# An antibody Fv against YunG, residue by residue

The starting design was an antibody Fv, a pair of heavy and light variable domains, modelled against the bacterial protein YunG.

Target sequence: MDHVQRKQIYEALIKSWSIETSSKWTIENPAKGQCGVTALVVQDIYGGEIKKTKVRKAWHFYNFIDGQRFDFTEAQFNEKLNYMDIESNREEAFADTNEKQYSMLKKKITKELKLSFDS

Starting design: VH: QVQLVQSGAEVKKPGSSVKVSCKASGGTLIADTFHWVRQAPGQGLEYLGYILPGLGTTNYNEKFKGRVTITADKSTSTAYMELSSLRSEDTAVYYCARDDLRRKYSALPYWGQGTMVTVSS VL: DVVMTQSPLSLPVTLGQPASISCRSSQSLLNSFGDNLLYWFQQRPGQSPRRLIYKASNRDSGVPDRFSGSGSGTDFTLKISRVEAEDVGVYYCMQGVQDPETFGQGTKLEIK

A model of the two together, with the target as the first chain:
């Protein structure tokens, strides 16, 4: 994922994150509670792997694409993360969200990026 | 309404550094891009670079790469621009400008008041 | 870097007459969504720049309708249908398609 793609997907995520994609969403912290749903949708678009690290007492999910880490929800935290890069998967990330939230983010991001998903 | 308030005017000697602050009110840093633009007396606008605090990324105009550093502090909603190895040619008004990534009106809709930096011996 | 070229650089205009400013880019400003990432700014004497037009043709809120933007690809125009005294200042185009953002040289609008 190059610099342009990374910026484009982040802008689309900022515009798409809402209370409908995470119950913890606020205007001040739109990424809050979005890590599972975001990891799933980013993998839908760019492939790669989902990995996890522990933040306080909870799992935090993010993406590995072409051997590089991409954590689009890192800014929800006020602290520097210790990335353990533990293997994870869609099932674990989905347990952090629900079908309604995932479908909503997928719908919004598809519109913002003008993508077409075959389902 | 979002407002950008910049730090006050500075007079600097050649070879020193200057750090200009830009405090955003009414917005959030995570959804913001902060840009820095300068204008020498009687001259046009010159782009310096930006920071996207939500991604932790910066991008600098190659003309200033190596002398310019752009940072942000999420706790104070403040962006900073530091220019090192100052020369008389760096005498200019320095503007910060802000994009709200949640809005369709991106690309510098909000500008600070400007900070005059004078470099003289 | 995308080179932005404005003409004219100096534009004396009689009050009430139209004004036209040209901006040309060294490469297309169309993005993958079909938007022209071209922006117009006004800087009145002693003031910070103010955005007038975003995405080539859209007026910002509070911008008088005598201002209009047009063009696509590499050639763009800012028009003022009837110049008023408050329109004095320098006008800049800017591209947002490629980092770093780049400005035209500016067009100084003056009343004859």
């Amino acid at each position: 994922m190059d610099h342009v793609q990374r910026k484009q997907i982040y802008e689309a995520l900022i515009k798409s994150w809402s209370i409908e994609t995470s119950s913890k969403w606020t205007i001040e912290n739109p990424a809050k509670g979005q890590c599972g749903v975001t990891a799933l949708v980013v993998q839908d678009i760019y492939g790669g792997e989902i990995k996890k690290t522990k933040v306080r007492k909870a799992w935090h999910f993010y993406n590995f694409i072409d051997g590089q880490r991409f954590d689009f929800t890192e800014a929800q935290f006020n602290e520097k993360l210790n990335y353990m890069d533990i293997e994870s998967n869609r099932e674990e990330a989905f347990a952090d969200t629900n079908e309604k939230q995932y479908s909503m983010l997928k719908k919004k991001i598809t519109k913002e990026l003008k993508l077409s998903f075959d389902s | 309404q979002v407002q950008l308030v910049q730090s006050g005017a500075e007079v600097k000697k050649p070879g020193s550094s200057v750090k200009v602050s830009c405090k955003a009110s009414g917005g959030t840093l995570i959804a913001d891009t902060f840009h820095w633009v300068r204008q020498a007396p009687g001259q046009g606008l010159e782009y310096l670079g930006y920071i996207l605090p939500g991604l932790g990324t910066t991008n600098y105009n190659e003309k200033f790469k190596g002398r310019v550093t752009i940072t942000a502090d999420k706790s104070t909603s403040t962006a900073y621009m530091e220019l090192s190895s100052l020369r008389s040619e760096d005498t200019a008004v320095y503007y910060c400008a802000r994009d709200d990534l949640r809005r369709k009106y991106s690309a510098l809709p909000y500008w600070g008041q400007g900070t005059m930096v004078t470099v003289s011996s | 870097d995308v080179v932005m070229t404005q003409s004219p650089l100096s534009l004396p205009v009689t009050l009430g007459q139209p004004a036209s400013i040209s901006c040309r880019s060294s490469q297309s400003l169309l993005n993958s969504f079909g938007d022209n990432l071209l922006y117009w700014f006004q800087q009145r004497p002693g003031q910070s720049p103010r955005r007038l037009i975003y995405k080539a043709s859209n007026r910002d809120s509070g911008v008088p309708d005598r201002f209009s933007g047009s063009g696509s690809g590499t050639d763009f125009t800012l028009k003022i249908s009837r110049v008023e005294a408050e329109d004095v200042g320098v006008y800049y185009c800017m591209q947002g398609v490629q980092d770093p953002e780049t400005f035209g040289q500016g067009t100084k609008l003056e009343i004859k």

All structures and outcomes described here were computed by a prediction model, and none was measured experimentally. Numbering is sequential along each chain. Binder residues are labelled heavy or light, and all others belong to the target.

The Fv sat against the helix near the target's N-terminus. Heavy Leu52, Leu55 and Leu101 gathered around target Tyr10, while heavy Ala31, Leu101 and Arg102 met target Ile14. Heavy Thr28 and Ile30 reached a target loop at Glu28 and Pro30. Light Asp99 formed a salt bridge with target Lys7, and light Phe33 rested against target Leu113 and Lys114. Each variant was made from the running best, initially this design, and compared with it.

## The heavy chain at target Ile14 and Tyr10

The first variant carried heavy R102Y, in CDR-H3, and ranked far worse. The arginine had lain against target Ile14, whereas with tyrosine the model could not place the binder reliably. A rigid ring may be unable to follow the path of arginine's long, flexible side chain.

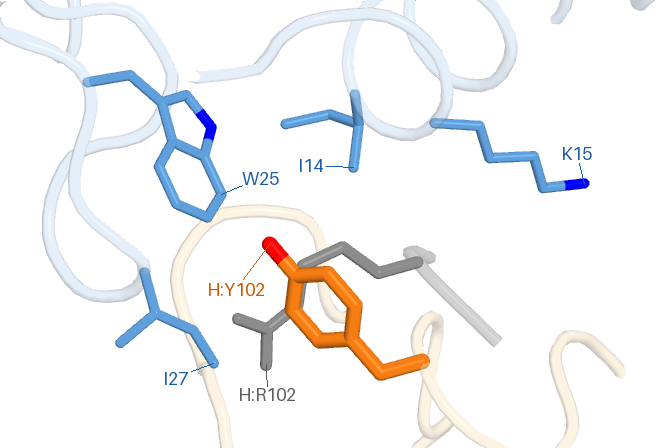
Heavy R102Y laid onto the earlier pose, with the old side chain gray, the new one orange, and target Ile14, Lys15, Trp25 and Ile27 blue. These views use one predicted model apiece and draw its polar contacts as dashes; the discussion ignores those that don't recur across predictions.

For heavy L52Y, in CDR-H2, the predicted effect was strongly negative. Leucine had made a hydrophobic contact with target Tyr10, and the variant gave no trustworthy arrangement of the complex. The larger, more polar tyrosine probably fitted this space poorly.

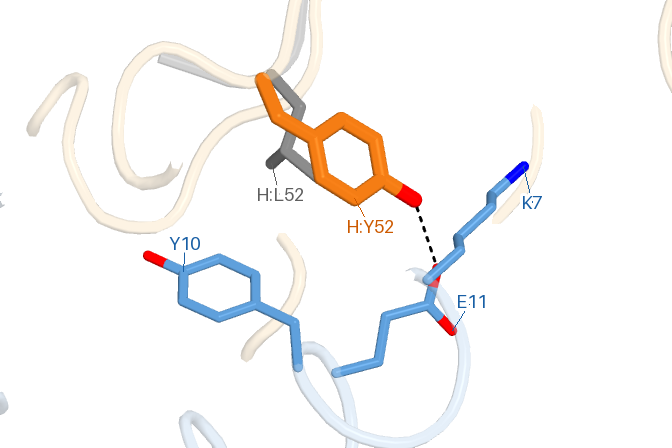
Heavy L52Y beside target Lys7, Tyr10 and Glu11.

## Light CDR-L1 at target Gln8 and Lys114

Light N31S ranked better and became the running best. The asparagine had made no lasting target contact, but serine hydrogen-bonded to target Gln8. Nearby, light Ser32 gained a hydrogen bond to target Gln5, and light Phe33 left target Lys114 for Gln8 and Ile9. Heavy Lys74 lost its bond to the backbone of target Phe77. The shorter side chain may have let the loop settle against the helix.

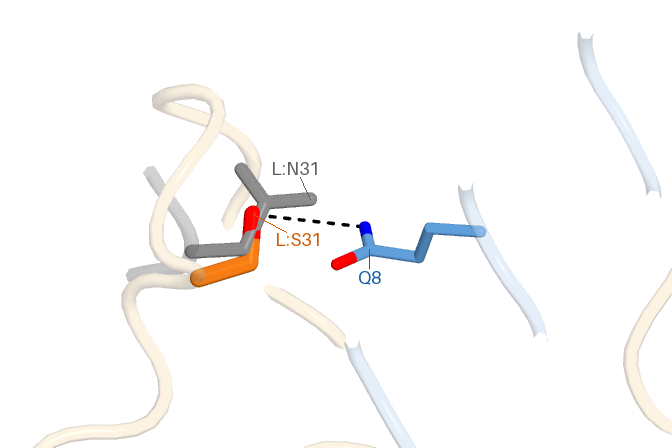
Light N31S near target Gln8, with the old binder laid onto the new pose.

With light D35P, the ranking stayed about the same, and the change was not kept. Aspartate had formed a salt bridge with target Lys114, while proline made no consistent contact. That bridge apparently added little, as is common for charge pairs exposed to water.

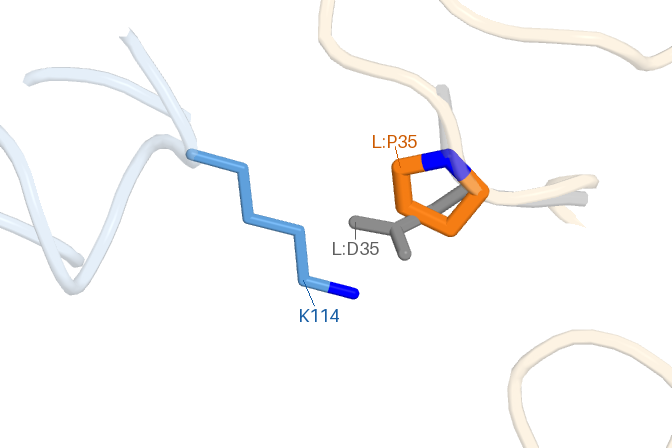
Light D35P beside target Lys114.

## Both chains along the target helix

Heavy L101P, in CDR-H3, made predicted affinity fall sharply. Leucine had spanned target Tyr10, Glu11 and Ile14, and with proline the binder's position became uncertain. Proline has less reach and constrains the backbone, either of which could have disrupted this contact.

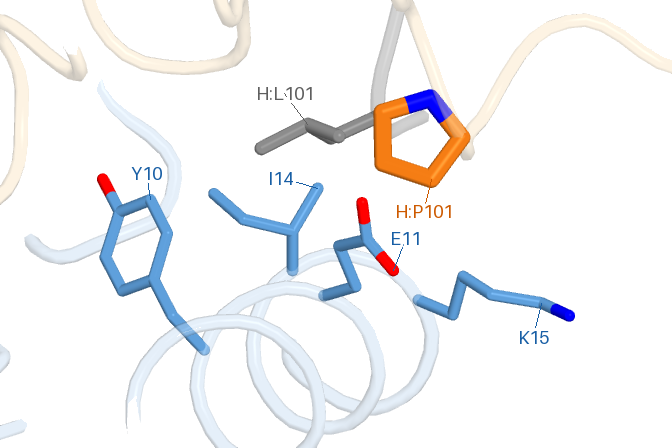
Heavy L101P with target Tyr10, Glu11, Ile14 and Lys15.

Heavy L52W together with light G96W, in CDR-L3, was computed to be highly unfavorable. The leucine had leaned on target Lys7 and Tyr10, and the glycine had only grazed target Val4. The model found no convincing placement for the variant. Crowding by tryptophan is plausible, although the pair does not reveal which position was responsible.

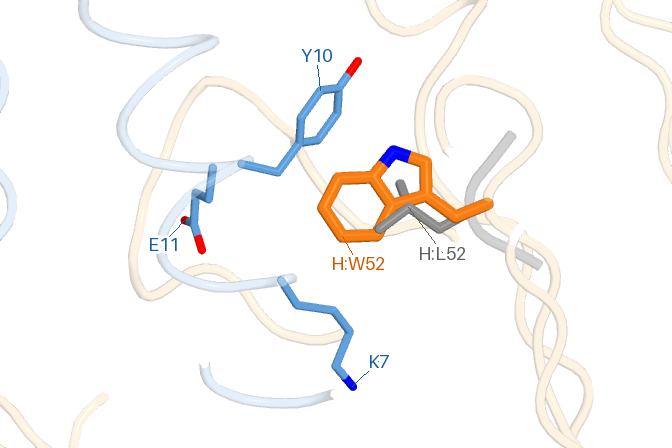
Heavy L52W laid onto the earlier pose, near target Lys7, Tyr10 and Glu11.

A variant combining light S32Y and F33I ranked worse. Light Tyr32 lost serine's hydrogen bond to target Gln5 and only brushed Gln8. Light Ile33 kept target Leu113 and engaged Lys114, partly through a backbone hydrogen bond, but gave up phenylalanine's contacts with target Gln8, Ile9 and Leu115. Heavy Thr28 gained a bond to the backbone of target Glu28, which apparently did not offset the loop's reduced contact with the helix.

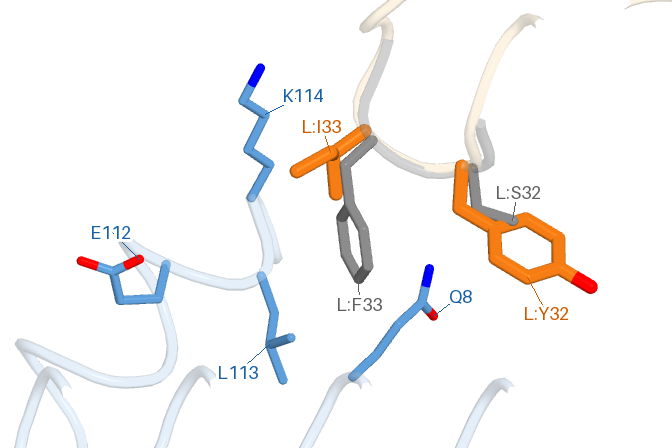
Light F33I and S32Y near target Gln8, Glu112, Leu113 and Lys114, with the old binder laid onto the new pose.

Heavy L55D, in CDR-H2, left the design far less likely to bind, by the model. Leucine had nestled among target Arg6, Tyr10 and Phe72, and the aspartate variant could not be positioned with confidence. Despite the nearby arginine, placing a short, charged group against aromatic rings was probably costly.

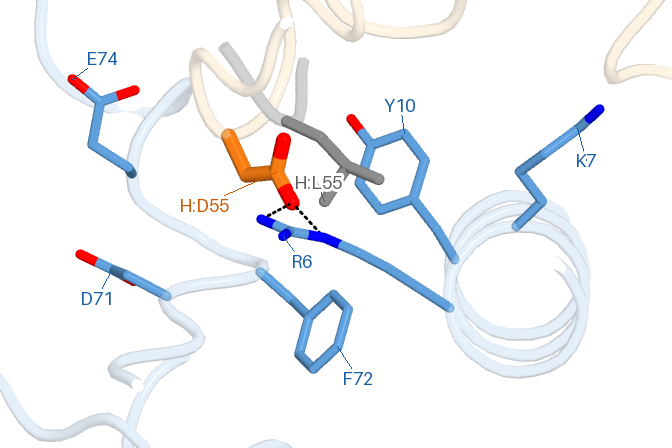
Heavy L55D among target Arg6, Lys7, Tyr10, Asp71, Phe72 and Glu74.

Pairing heavy P53V with light D35V had a strongly negative predicted effect. The proline had made glancing contact with target Ala75, and the aspartate had paired with target Lys114. No dependable complex emerged afterward. Since the salt bridge had been dispensable earlier, proline may have helped shape CDR-H2, but neither change was tested alone.

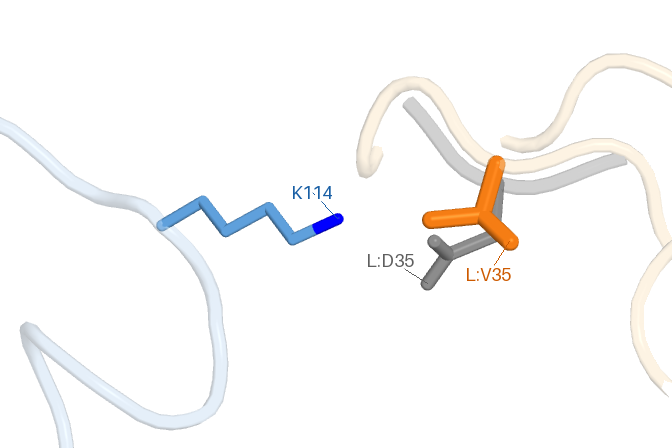
Light D35V laid onto the earlier pose, beside target Lys114.

## CDR-H2 and CDR-L3 at the start of the helix

Heavy T57D with light G96A ranked far better, and both changes joined light N31S in the running best. Threonine had only skimmed target Arg6, whereas heavy Asp57 lay against target His3 and hydrogen-bonded to it. Light Ala96, like glycine, made marginal contact with target Val4.

Elsewhere, heavy Tyr50 gained a hydrogen bond to target Lys7, and heavy Leu55 and Leu101 gained backbone hydrogen bonds to target Arg6 and Lys15, respectively. Light Glu101 lost a salt bridge with target Lys7. Aspartate may suit this positively charged end of the helix, and alanine may have stiffened its loop, but their contributions cannot be separated.

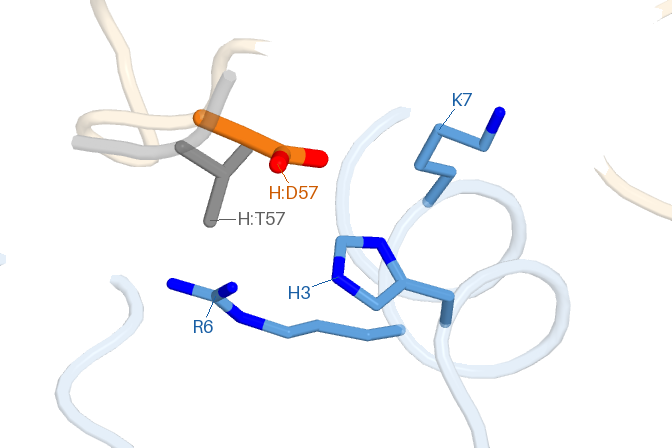
Heavy T57D with target His3, Arg6 and Lys7.

## The binder's aromatic side chains

When light S32Y was combined with light F33L, predicted affinity fell steeply. Tyrosine again traded serine's bond to target Gln5 for faint contact with Gln8. Leucine kept target Gln8 and Leu113 and added a backbone hydrogen bond to Lys114, but lost Gln5, Ile9 and Leu115. Heavy Asp57 gained a salt bridge with target Arg6, while heavy Tyr50 lost target Lys7 and heavy Leu101 lost its bond to target Lys15. These distant effects suggest that the whole Fv shifted.

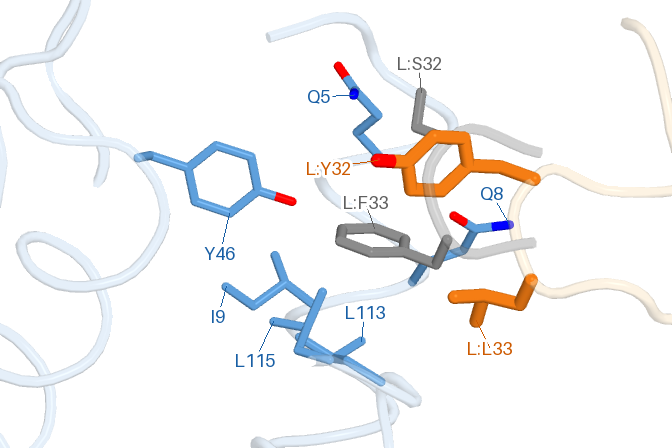
Light F33L and S32Y with target Gln5, Gln8, Ile9, Tyr46, Leu113 and Leu115.

Heavy Y105K, in CDR-H3, plus light F33L ranked far worse. The tyrosine had rested against target Lys15 and Glu112, hydrogen-bonding to the latter, whereas lysine found no stable partner. Light Leu33 behaved as in the previous variant. Heavy Tyr50, Leu52 and Leu55 lost interactions with target Lys7 or Arg6, although heavy Asp57 paired with target Arg6 and heavy Lys74 bonded to the backbone of target Phe77. Removing either ring could have contributed.

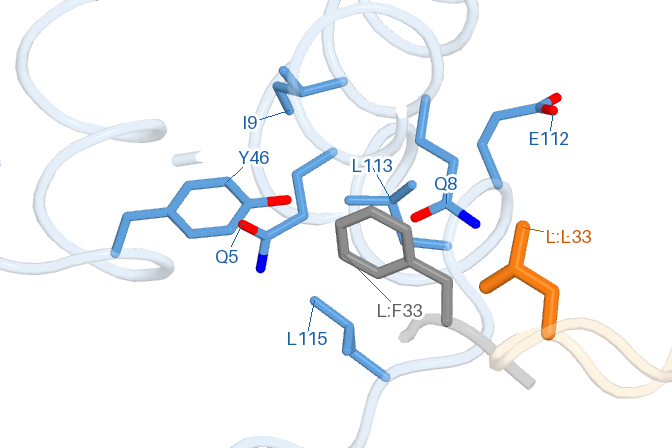
Light F33L with target Gln5, Gln8, Ile9, Tyr46, Glu112, Leu113 and Leu115.

The combination of heavy Y50F, in CDR-H2, and light F33Y was computed to be very unfavorable. Lacking a hydroxyl, heavy Phe50 lost target Lys7 and merely brushed His3. Light Tyr33 hydrogen-bonded to target Tyr46 and kept Gln8 and Leu113, but lost Gln5, Ile9 and Leu115. Heavy Asp57 again paired with target Arg6, while heavy Leu55 and Leu101 lost their backbone bonds and heavy Tyr105 left target Lys15. The new polar contacts seemingly could not replace those lost.

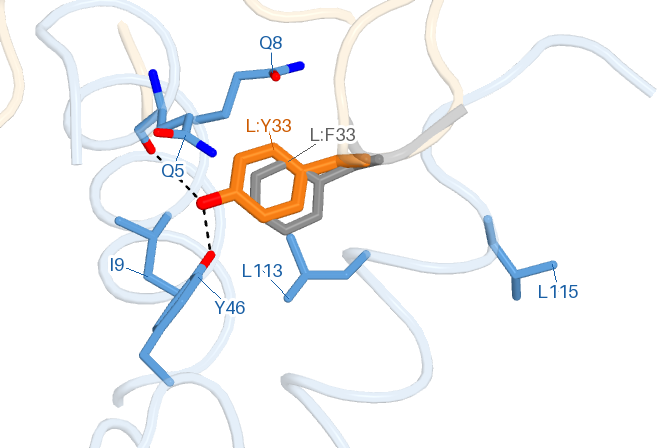
Light F33Y with target Gln5, Gln8, Ile9, Tyr46, Leu113 and Leu115.

## Heavy CDR-H3 around target Glu11 and Lys15

Heavy Y105Q left predicted affinity essentially unchanged and was not carried forward. Glutamine replaced tyrosine's close contacts and hydrogen bond with slight touches on target Glu11, Lys15 and Glu112. The ring therefore seems to have mattered less than its contacts suggested.

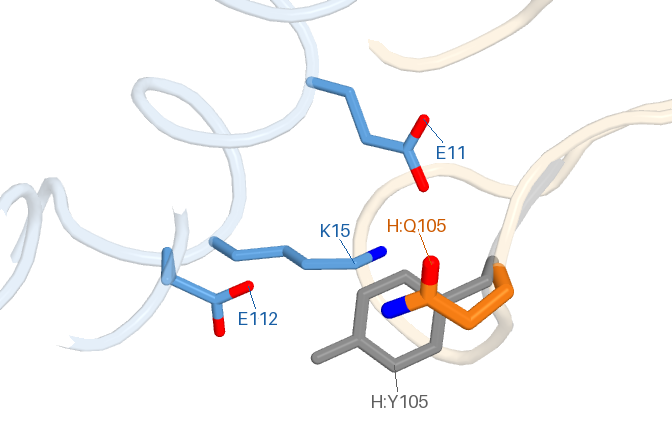
Heavy Y105Q near target Glu11, Lys15 and Glu112.

With heavy L101Y, the model judged binding much less likely. Leucine had fitted against target Tyr10, Glu11 and Ile14, with a backbone bond to Lys15, and the tyrosine variant had no reliable placement. Together with the proline result, this suggests a site sensitive to side-chain size and shape.

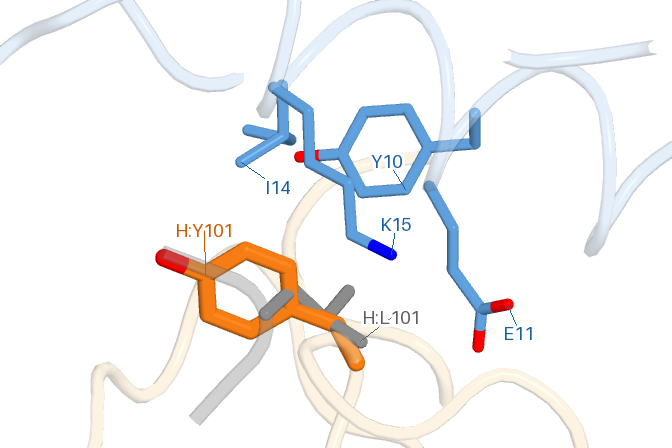
Heavy L101Y with target Tyr10, Glu11, Ile14 and Lys15.

Heavy L101V with heavy Y105K ranked far worse. Leucine's contacts along the helix and tyrosine's with target Lys15 and Glu112 gave way to an uncertain complex. Valine may be too short to span the site, though the accompanying lysine prevents a firm assignment.

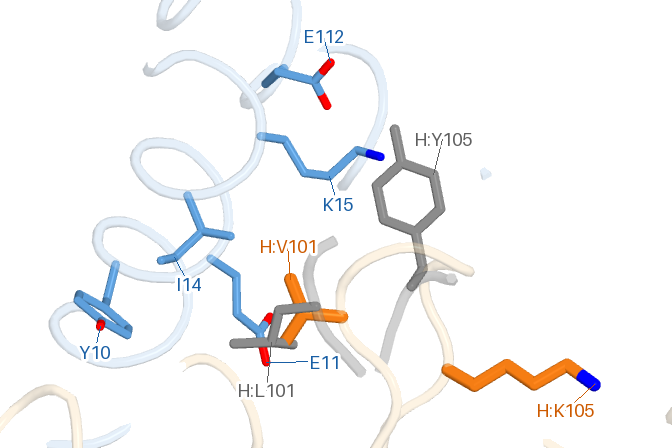
Heavy L101V and Y105K with target Tyr10, Glu11, Ile14, Lys15 and Glu112.

## The whole interface

The best design overall carried heavy T57D, light N31S and light G96A. It ranked far better than the start, and its interface was predicted with confidence.

Final design: VH: QVQLVQSGAEVKKPGSSVKVSCKASGGTLIADTFHWVRQAPGQGLEYLGYILPGLGDTNYNEKFKGRVTITADKSTSTAYMELSSLRSEDTAVYYCARDDLRRKYSALPYWGQGTMVTVSS VL: DVVMTQSPLSLPVTLGQPASISCRSSQSLLSSFGDNLLYWFQQRPGQSPRRLIYKASNRDSGVPDRFSGSGSGTDFTLKISRVEAEDVGVYYCMQAVQDPETFGQGTKLEIK

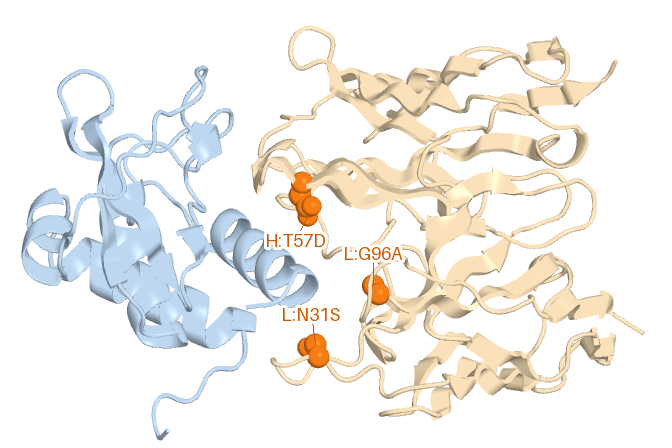
The final complex, with the target pale blue, the binder pale orange, and side chains that differ from the start as orange spheres.

The predictions favor a binder that covers target Tyr10 and Ile14 with leucines at heavy 52, 55 and 101, flanked by arginine at heavy 102. On the light chain, they favor small hydrogen-bonding serines at 31 and 32 facing target Gln8 and Gln5, with phenylalanine at light 33 reaching from target Ile9 to Leu113 and Leu115. Near the start of the helix, the preferred arrangement combines heavy Asp57 with light Ala96 and retains heavy Tyr50 and light Asp99 as partners for target Lys7. Support for heavy 50 and 57 and light 32, 33 and 96 comes from paired changes, and light 99 was never varied.

The predictions argue against bulky rings at heavy 52, 101 or 102, aspartate at heavy 55, and proline at heavy 101. Light 35 and heavy 105 each tolerated a replacement, so a visible salt bridge or hydrogen bond did not always mark a position that carried the modelled interface.